Design review of a minibinder against a DUF5758 protein

Target, a DUF5758 domain-containing protein from Eubacteriales: MKVLVFFKLYCPETGAFIGYKKCFNFRMVQLLIPSDAKRVSATSNACRCDKAKVLSITSIDGRESFKSARAYADENFIYIVGETIVAEDFNENRWKESTTGIHFFLTREEAIGYL

Starting binder, 94 residues: SEQDEIIDKQLEEVEEEIEEADDEEEIEEILSKLMQYLLDNFDNVTKKQLKKYEKLLKRLEKKAEKHMSKSFKHISEQFKQVMKFLRQQIKDNQ

Structure prediction before any mutation:
Amino acid sequence: MKVLVFFKLYCPETGAFIGYKKCFNFRMVQLLIPSDAKRVSATSNACRCDKAKVLSITSIDGRESFKSARAYADENFIYIVGETIVAEDFNENRWKESTTGIHFFLTREEAIGYL
Amino acid sequence: SEQDEIIDKQLEEVEEEIEEADDEEEIEEILSKLMQYLLDNFDNVTKKQLKKYEKLLKRLEKKAEKHMSKSFKHISEQFKQVMKFLRQQIKDNQ
């Protein structure tokens, strides 16, 4: 038995998957993290990736839809439905939690609770 | 194309698994597998293949009818959201 469970990523280590991010004006961004995306996490449920495609943007309760949302930490990042966002300066060091990349959570509930 | 053949084979595999599935756990595992195929092939799905994904989801929902777990419903909702996106994307590229 390995004592390396804490070395596993919180998000899937391979393959494509869906993630969520809360943005300005209480907008929820649903992301497709493609299979070729780099992805990391440290010791918490917060994850980062180097690219993602925006599937939808909604109000927190899901009743309203929007075309775009502005990211909190990177004010120049605007998520637009249908577009792929690439973090060209993505830092692959998984132990640096507050660094470059697209930050996301695996569930809407986790994304909502993080602020 | 080779990618088309891979996706078609995956869909045939899932169709056979749905036919033979007997319990809730098998049905949910098949749904999860189908979802993973959809996501991994996101950029390469044709209109014809997307219709097949939709058919297979409907068959899974029918088999799960009385025993849909919270997890099954969640994956099914996400699946439908991805399909809706792909249908729109295919339309926009016409």

The site combines strand residues of the target, including Phe17, Ile18, Tyr20, Gln30, Leu32, Lys53 and Leu55, with a loop at Ala16. The binder meets it with helix 2, helix 4 and the loop residue Phe42. All structures and outcomes here come from computation, and none reflects a measured affinity.

1. The first variant is D40N+F85M. Binder Asp40, in helix 2, hydrogen-bonds to the backbone of target Ala16, while Phe85, in helix 4, packs against target Lys53, Leu55 and Gly82. Predicted affinity worsens, and the starting design stays. Asn40 keeps the backbone bond, but Met85 reaches only Leu55. Either the reduced packing or the lost charge could be responsible.

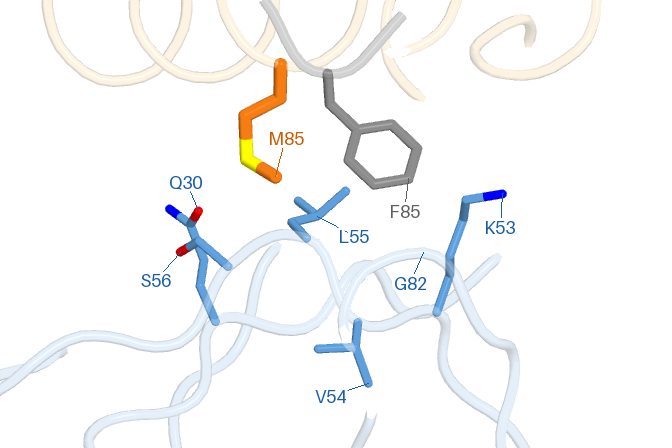
F85M near target Lys53, Leu55 and Gly82, with the old side chain in gray, the new one in orange and target residues in blue. These views use one predicted model apiece and draw its polar contacts as dashes; the text follows the consensus of the predictions, so the two can differ.

2. L39F+F85M pairs the same methionine with a replacement in helix 2, where binder Leu39 nestles against target Ala16, Phe17, Ile18 and Leu32. Modelled binding deteriorates sharply versus the best design so far. The variant has no reliable placement on the target. Because Met85 was compatible with a defined complex in variant 1, suspicion falls on Phe39, whose rigid ring may not fit where leucine does.

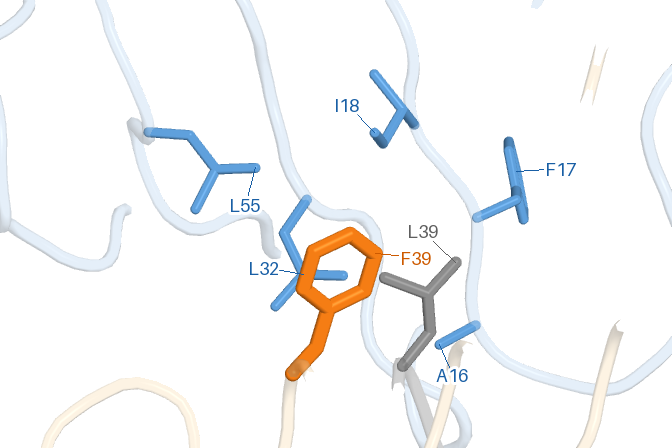
L39F beside target Ala16, Phe17, Ile18 and Leu32.

3. L39Y+F85L changes the same hydrophobic pair, binder Leu39 on the target's patch around Phe17 and binder Phe85 over target Leu55. Compared with the best design so far, its predicted binding is judged far worse. Again no trustworthy complex emerges. Tyrosine brings both bulk and a hydroxyl to a largely nonpolar spot, a plausible cause, although the effect of Leu85 cannot be separated out.

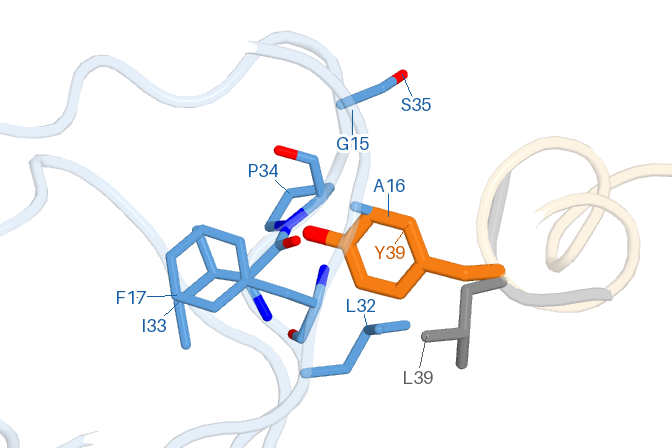
L39Y, overlaid on the earlier design's pose, near target Ala16, Phe17 and Leu32.

4. S71M replaces a serine in binder helix 4 that makes no lasting contact with the target. Against the best design so far, the variant roughly ties on predicted affinity and is not kept. Met71 does not engage the target either, so the added hydrophobic surface probably has nothing to bury itself against.

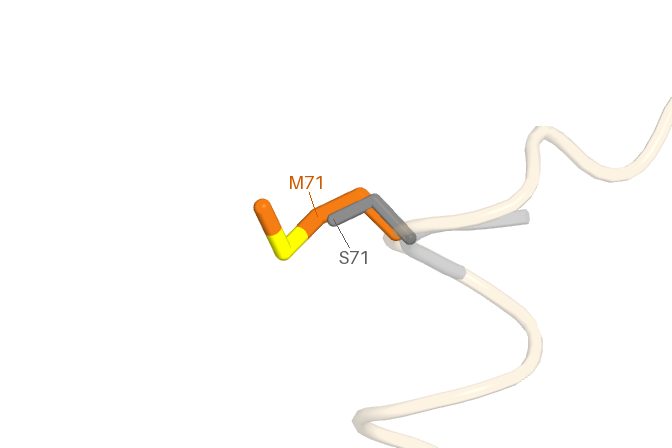
S71M, with no target residue close enough to be drawn.

5. Q81S shortens a residue in binder helix 4 that hydrogen-bonds to target Gln30. In predicted binding it outperforms the best design so far, and it is carried forward. Ser81 keeps the bond to Gln30, while binder Leu39 loses touch with target Leu32 and binder Gln89 loses its bond to target Lys53. These contacts do not explain the gain. Possibly serine makes the same bond with less flexibility to give up.

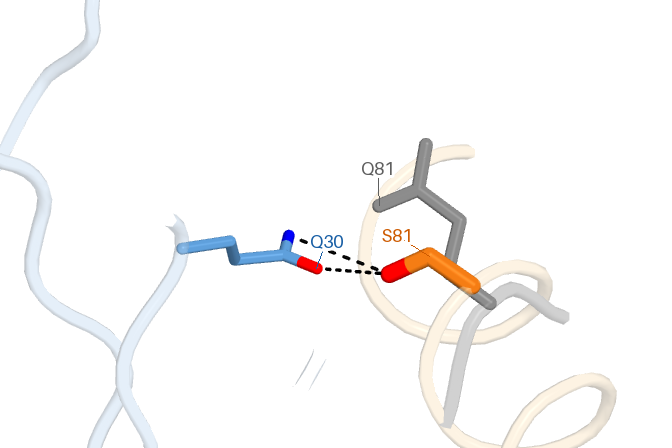
Q81S next to target Gln30.

6. Q78D+S81L alters neighboring turns of helix 4. Binder Gln78 rests on target Ile18 and hydrogen-bonds to Tyr20, and binder Ser81 bonds to target Gln30. Predicted affinity worsens greatly, so the Q81S design stays. The binder cannot be placed with confidence. Aspartate is shorter than glutamine and puts a charge near Ile18, while a leucine side chain cannot hydrogen-bond, so either replacement could be at fault.

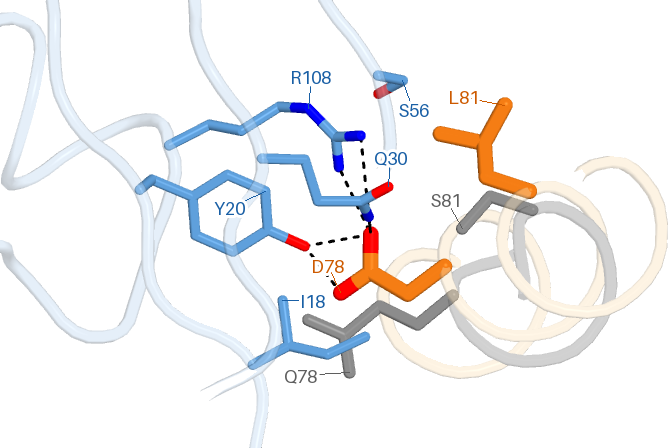
Q78D+S81L near target Ile18, Tyr20 and Gln30.

7. Q78Y+S81E puts a ring in place of the binder glutamine that meets target Ile18 and Tyr20, and an acid in place of the serine that meets target Gln30. Computed binding deteriorates steeply versus the best design so far. No dependable pose remains. Both new side chains are larger, so crowding is a reasonable guess, but the blame cannot be divided.

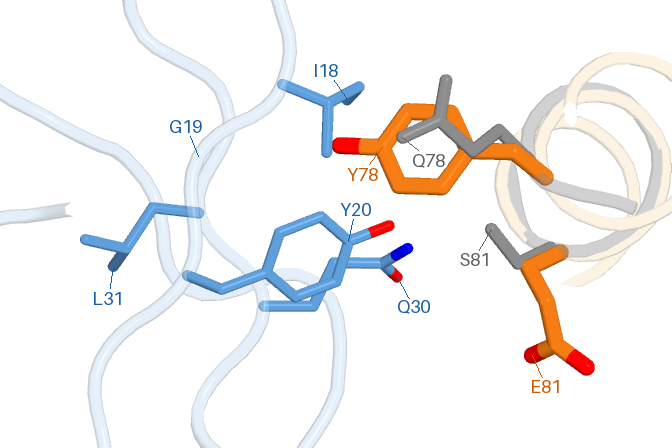
Q78Y+S81E, overlaid on the earlier design's pose, near target Ile18, Tyr20 and Gln30.

8. Q36S+S81T involves both contact helices. Binder Gln36, in helix 2, hydrogen-bonds to the backbone of target Ala16, and binder Ser81 to target Gln30. Its predicted binding is judged worse than that of the best design so far, and it is set aside. Thr81 preserves the Gln30 bond, whereas Ser36 has no persistent contact. Serine is probably too short to reach the target loop, though the threonine may also cost something.

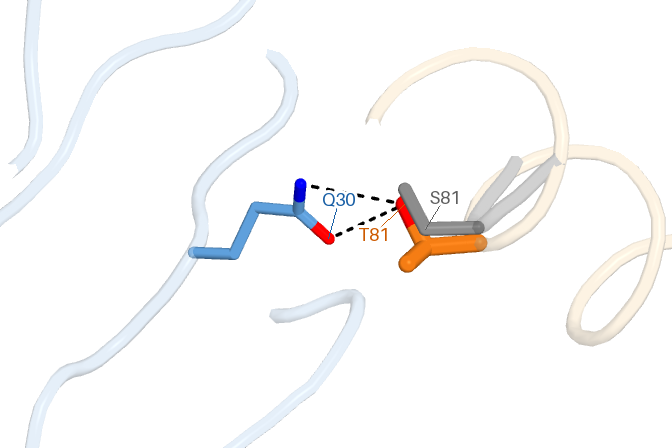
S81T next to target Gln30.

9. L39Y+D40A changes adjacent binder residues: Leu39, now lying on target Ala16, Phe17 and Ile18, and Asp40, bonded to the Ala16 backbone. Against the best design so far, the variant loses heavily on predicted affinity. It has no credible docked position. Alanine cannot make the side-chain bond, but this is also another collapse with a ring at position 39, which strengthens the suspicion of poor fit there.

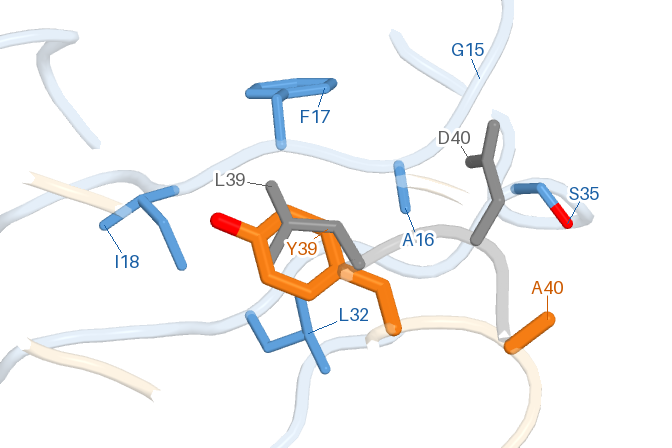
L39Y+D40A near target Ala16, Phe17 and Ile18.

10. M35F+H74F introduces a phenylalanine into each contact helix. Binder Met35 only grazes target Ile18, and binder His74 has no stable contact. The pair outperforms the best design so far in predicted binding, and both replacements join Q81S. Phe35 packs against target Ile18 and Phe74 against target Thr107. The rings likely bury surface that the old residues left unused, though neither can be credited alone.

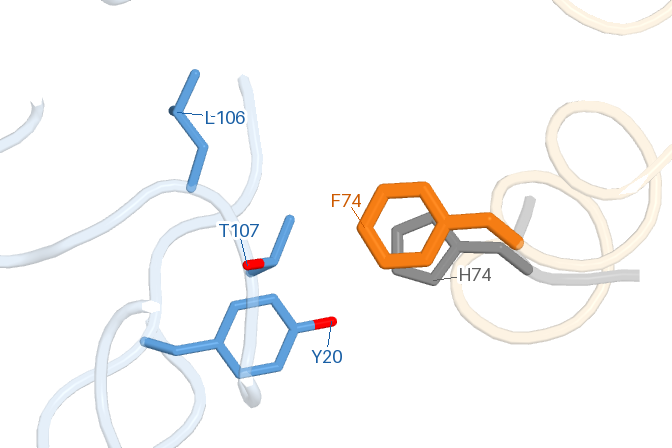
H74F near target Tyr20, Leu106 and Thr107.

11. L60I+F85L changes binder Leu60, in helix 3 and without steady target contact, and binder Phe85, which covers target Lys53, Leu55 and Gly82. Predicted affinity improves, and both replacements are kept. Ile60 still makes no regular contact, Leu85 sits on target Leu55 and Ser56, and the binder shifts on the target. Binder Gln36 gains packing on target Gly15 and Ala16, and binder Asp43 forms a salt bridge with target Lys53. In exchange, binder Phe35 and Leu39 leave target Ile18, and binder Phe42 leaves target Leu32. The smaller leucine may allow this reseating, but an indirect effect of Ile60 is not excluded. Its tolerance here also points to Tyr39 as the likelier problem in variant 3.

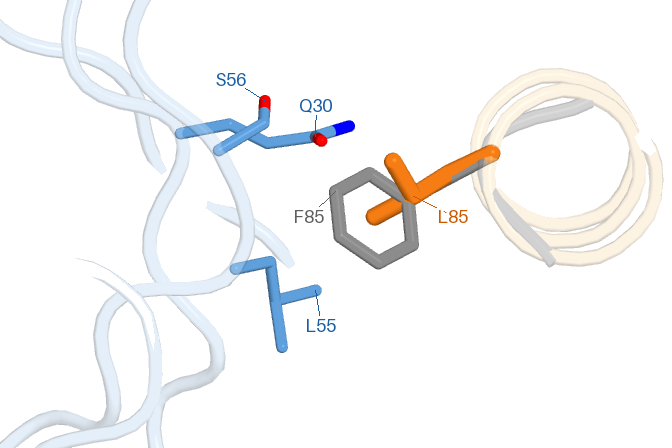
F85L, with the old binder overlaid on the new pose, near target Gln30, Leu55 and Ser56.

12. L39D+F74L starts from the shifted pose, where binder Leu39 touches target Ala16, Phe17 and Leu32, and binder Phe74 lies against target Pro12 and Leu106. Modelled binding deteriorates severely versus the best design so far. The complex is no longer well defined. Burying a carboxylate among nonpolar side chains is costly, making Asp39 the likelier cause, although losing the ring at 74 may contribute.

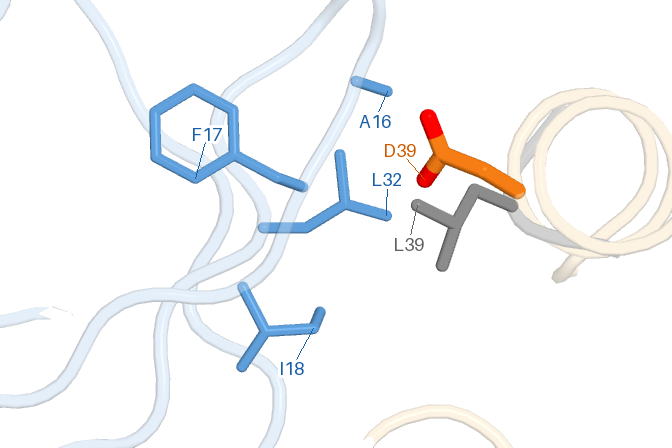
L39D, overlaid on the earlier design's pose, near target Ala16, Phe17 and Leu32.

13. Q78L replaces only binder Gln78, which now packs on target Ile18 and hydrogen-bonds to the backbones of Ile18 and Leu106. Its predicted binding is judged far worse than that of the best design so far. No convincing pose is found. Leucine offers packing but no amide, so it probably leaves those backbone groups without a partner. Together with variants 6 and 7, this suggests that both glutamine's shape and its bonding pattern matter.

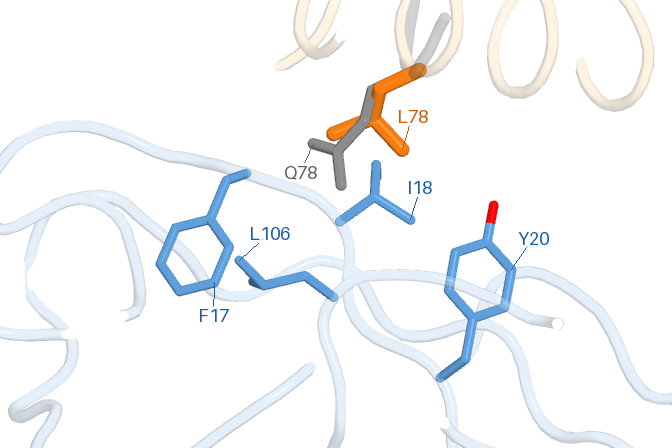
Q78L, overlaid on the earlier design's pose, near target Ile18, Tyr20 and Leu106.

14. L39R puts a long, positively charged side chain where binder Leu39 meets target Ala16, Phe17 and Leu32. Against the best design so far, the variant loses by a wide margin on predicted affinity. Its position on the target is unresolved, showing that a change at 39 alone can undo the modelled complex. With rings and both charges faring badly, the patch appears to need a compact aliphatic residue.

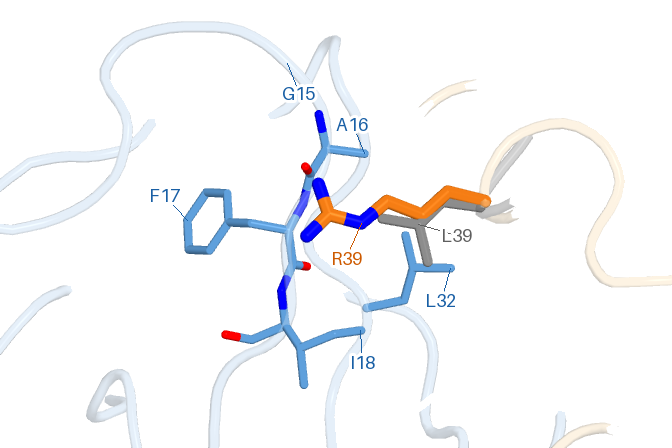
L39R, overlaid on the earlier design's pose, near target Ala16, Phe17 and Leu32.

15. L85W enlarges the binder residue that rests on target Leu55 and Ser56. In predicted binding it falls far short of the best design so far. The binder has no reliable seat. Phenylalanine was accommodated here in the earlier pose, so the likely trouble is the greater bulk of tryptophan's fused rings rather than aromaticity itself.

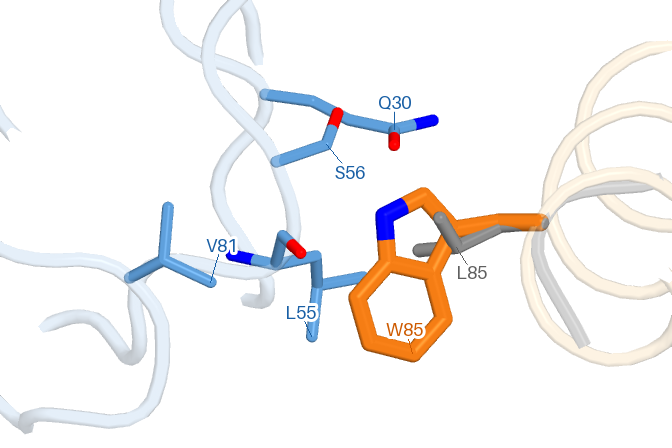
L85W, overlaid on the earlier design's pose, near target Gln30, Leu55 and Ser56.

16. Q36G removes the side chain of binder Gln36, which packs on target Gly15 and Ala16 and bonds to the Ala16 backbone. Predicted affinity worsens, and the replacement is dropped. Gly36 makes no lasting contact. Binder Phe35 and Leu39 regain target Ile18, and binder Phe42 regains target Leu32. However, helix 4 loses the packing of Phe74 on target Leu106, the bond from Gln78 to the target Ile18 backbone and the bond from Ser81 to target Gln30. Gln36 seems to help hold the shifted pose, and glycine may also loosen helix 2.

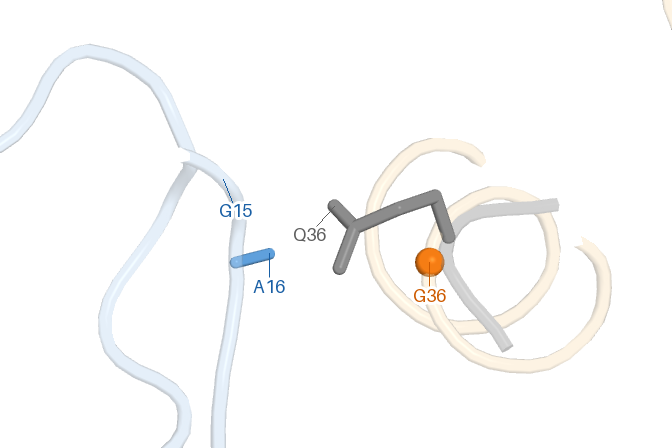
Q36G beside target Gly15 and Ala16.

The best design overall is variant 11, carrying M35F+L60I+H74F+Q81S+F85L. It has a confidently modelled interface and is predicted to bind far better than the start.

Final binder: SEQDEIIDKQLEEVEEEIEEADDEEEIEEILSKLFQYLLDNFDNVTKKQLKKYEKLLKRIEKKAEKHMSKSFKFISEQFKSVMKLLRQQIKDNQ

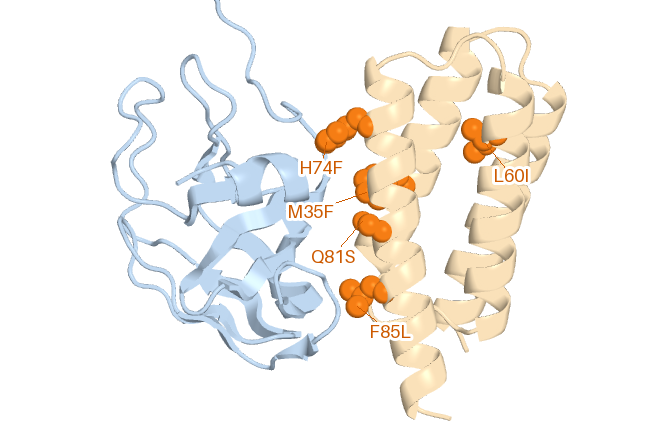
The whole final complex, with the target in pale blue, the binder in pale orange and side chains that differ from the start as orange spheres.

On helix 2, the predictions favor leucine at binder position 39, against target Ala16, Phe17 and Leu32, and glutamine at 36, long enough to reach the Ala16 backbone. In the following loop, binder Phe42 packs on target Leu55, and Asp43 supplies an acid for target Lys53. Neither loop residue was varied.

On helix 4, they favor glutamine at 78 for the backbones of target Ile18 and Leu106, and a small polar serine at 81, which ends up bonded to target Tyr20 and Gln30. Hydrophobic residues surround this polar pair: binder Phe74 on target Pro12 and Leu106, binder Val82 on target Ile18, and binder Leu85 on target Leu55 and Ser56. Phe74 and Leu85 each arrived with a second replacement, so their individual worth is less certain.

The predictions argue against rings or charges at binder position 39, giving up the amide at 78, shortening 36 and placing tryptophan at 85. Added hydrophobic bulk at 71, out of the target's reach, brings no expected benefit.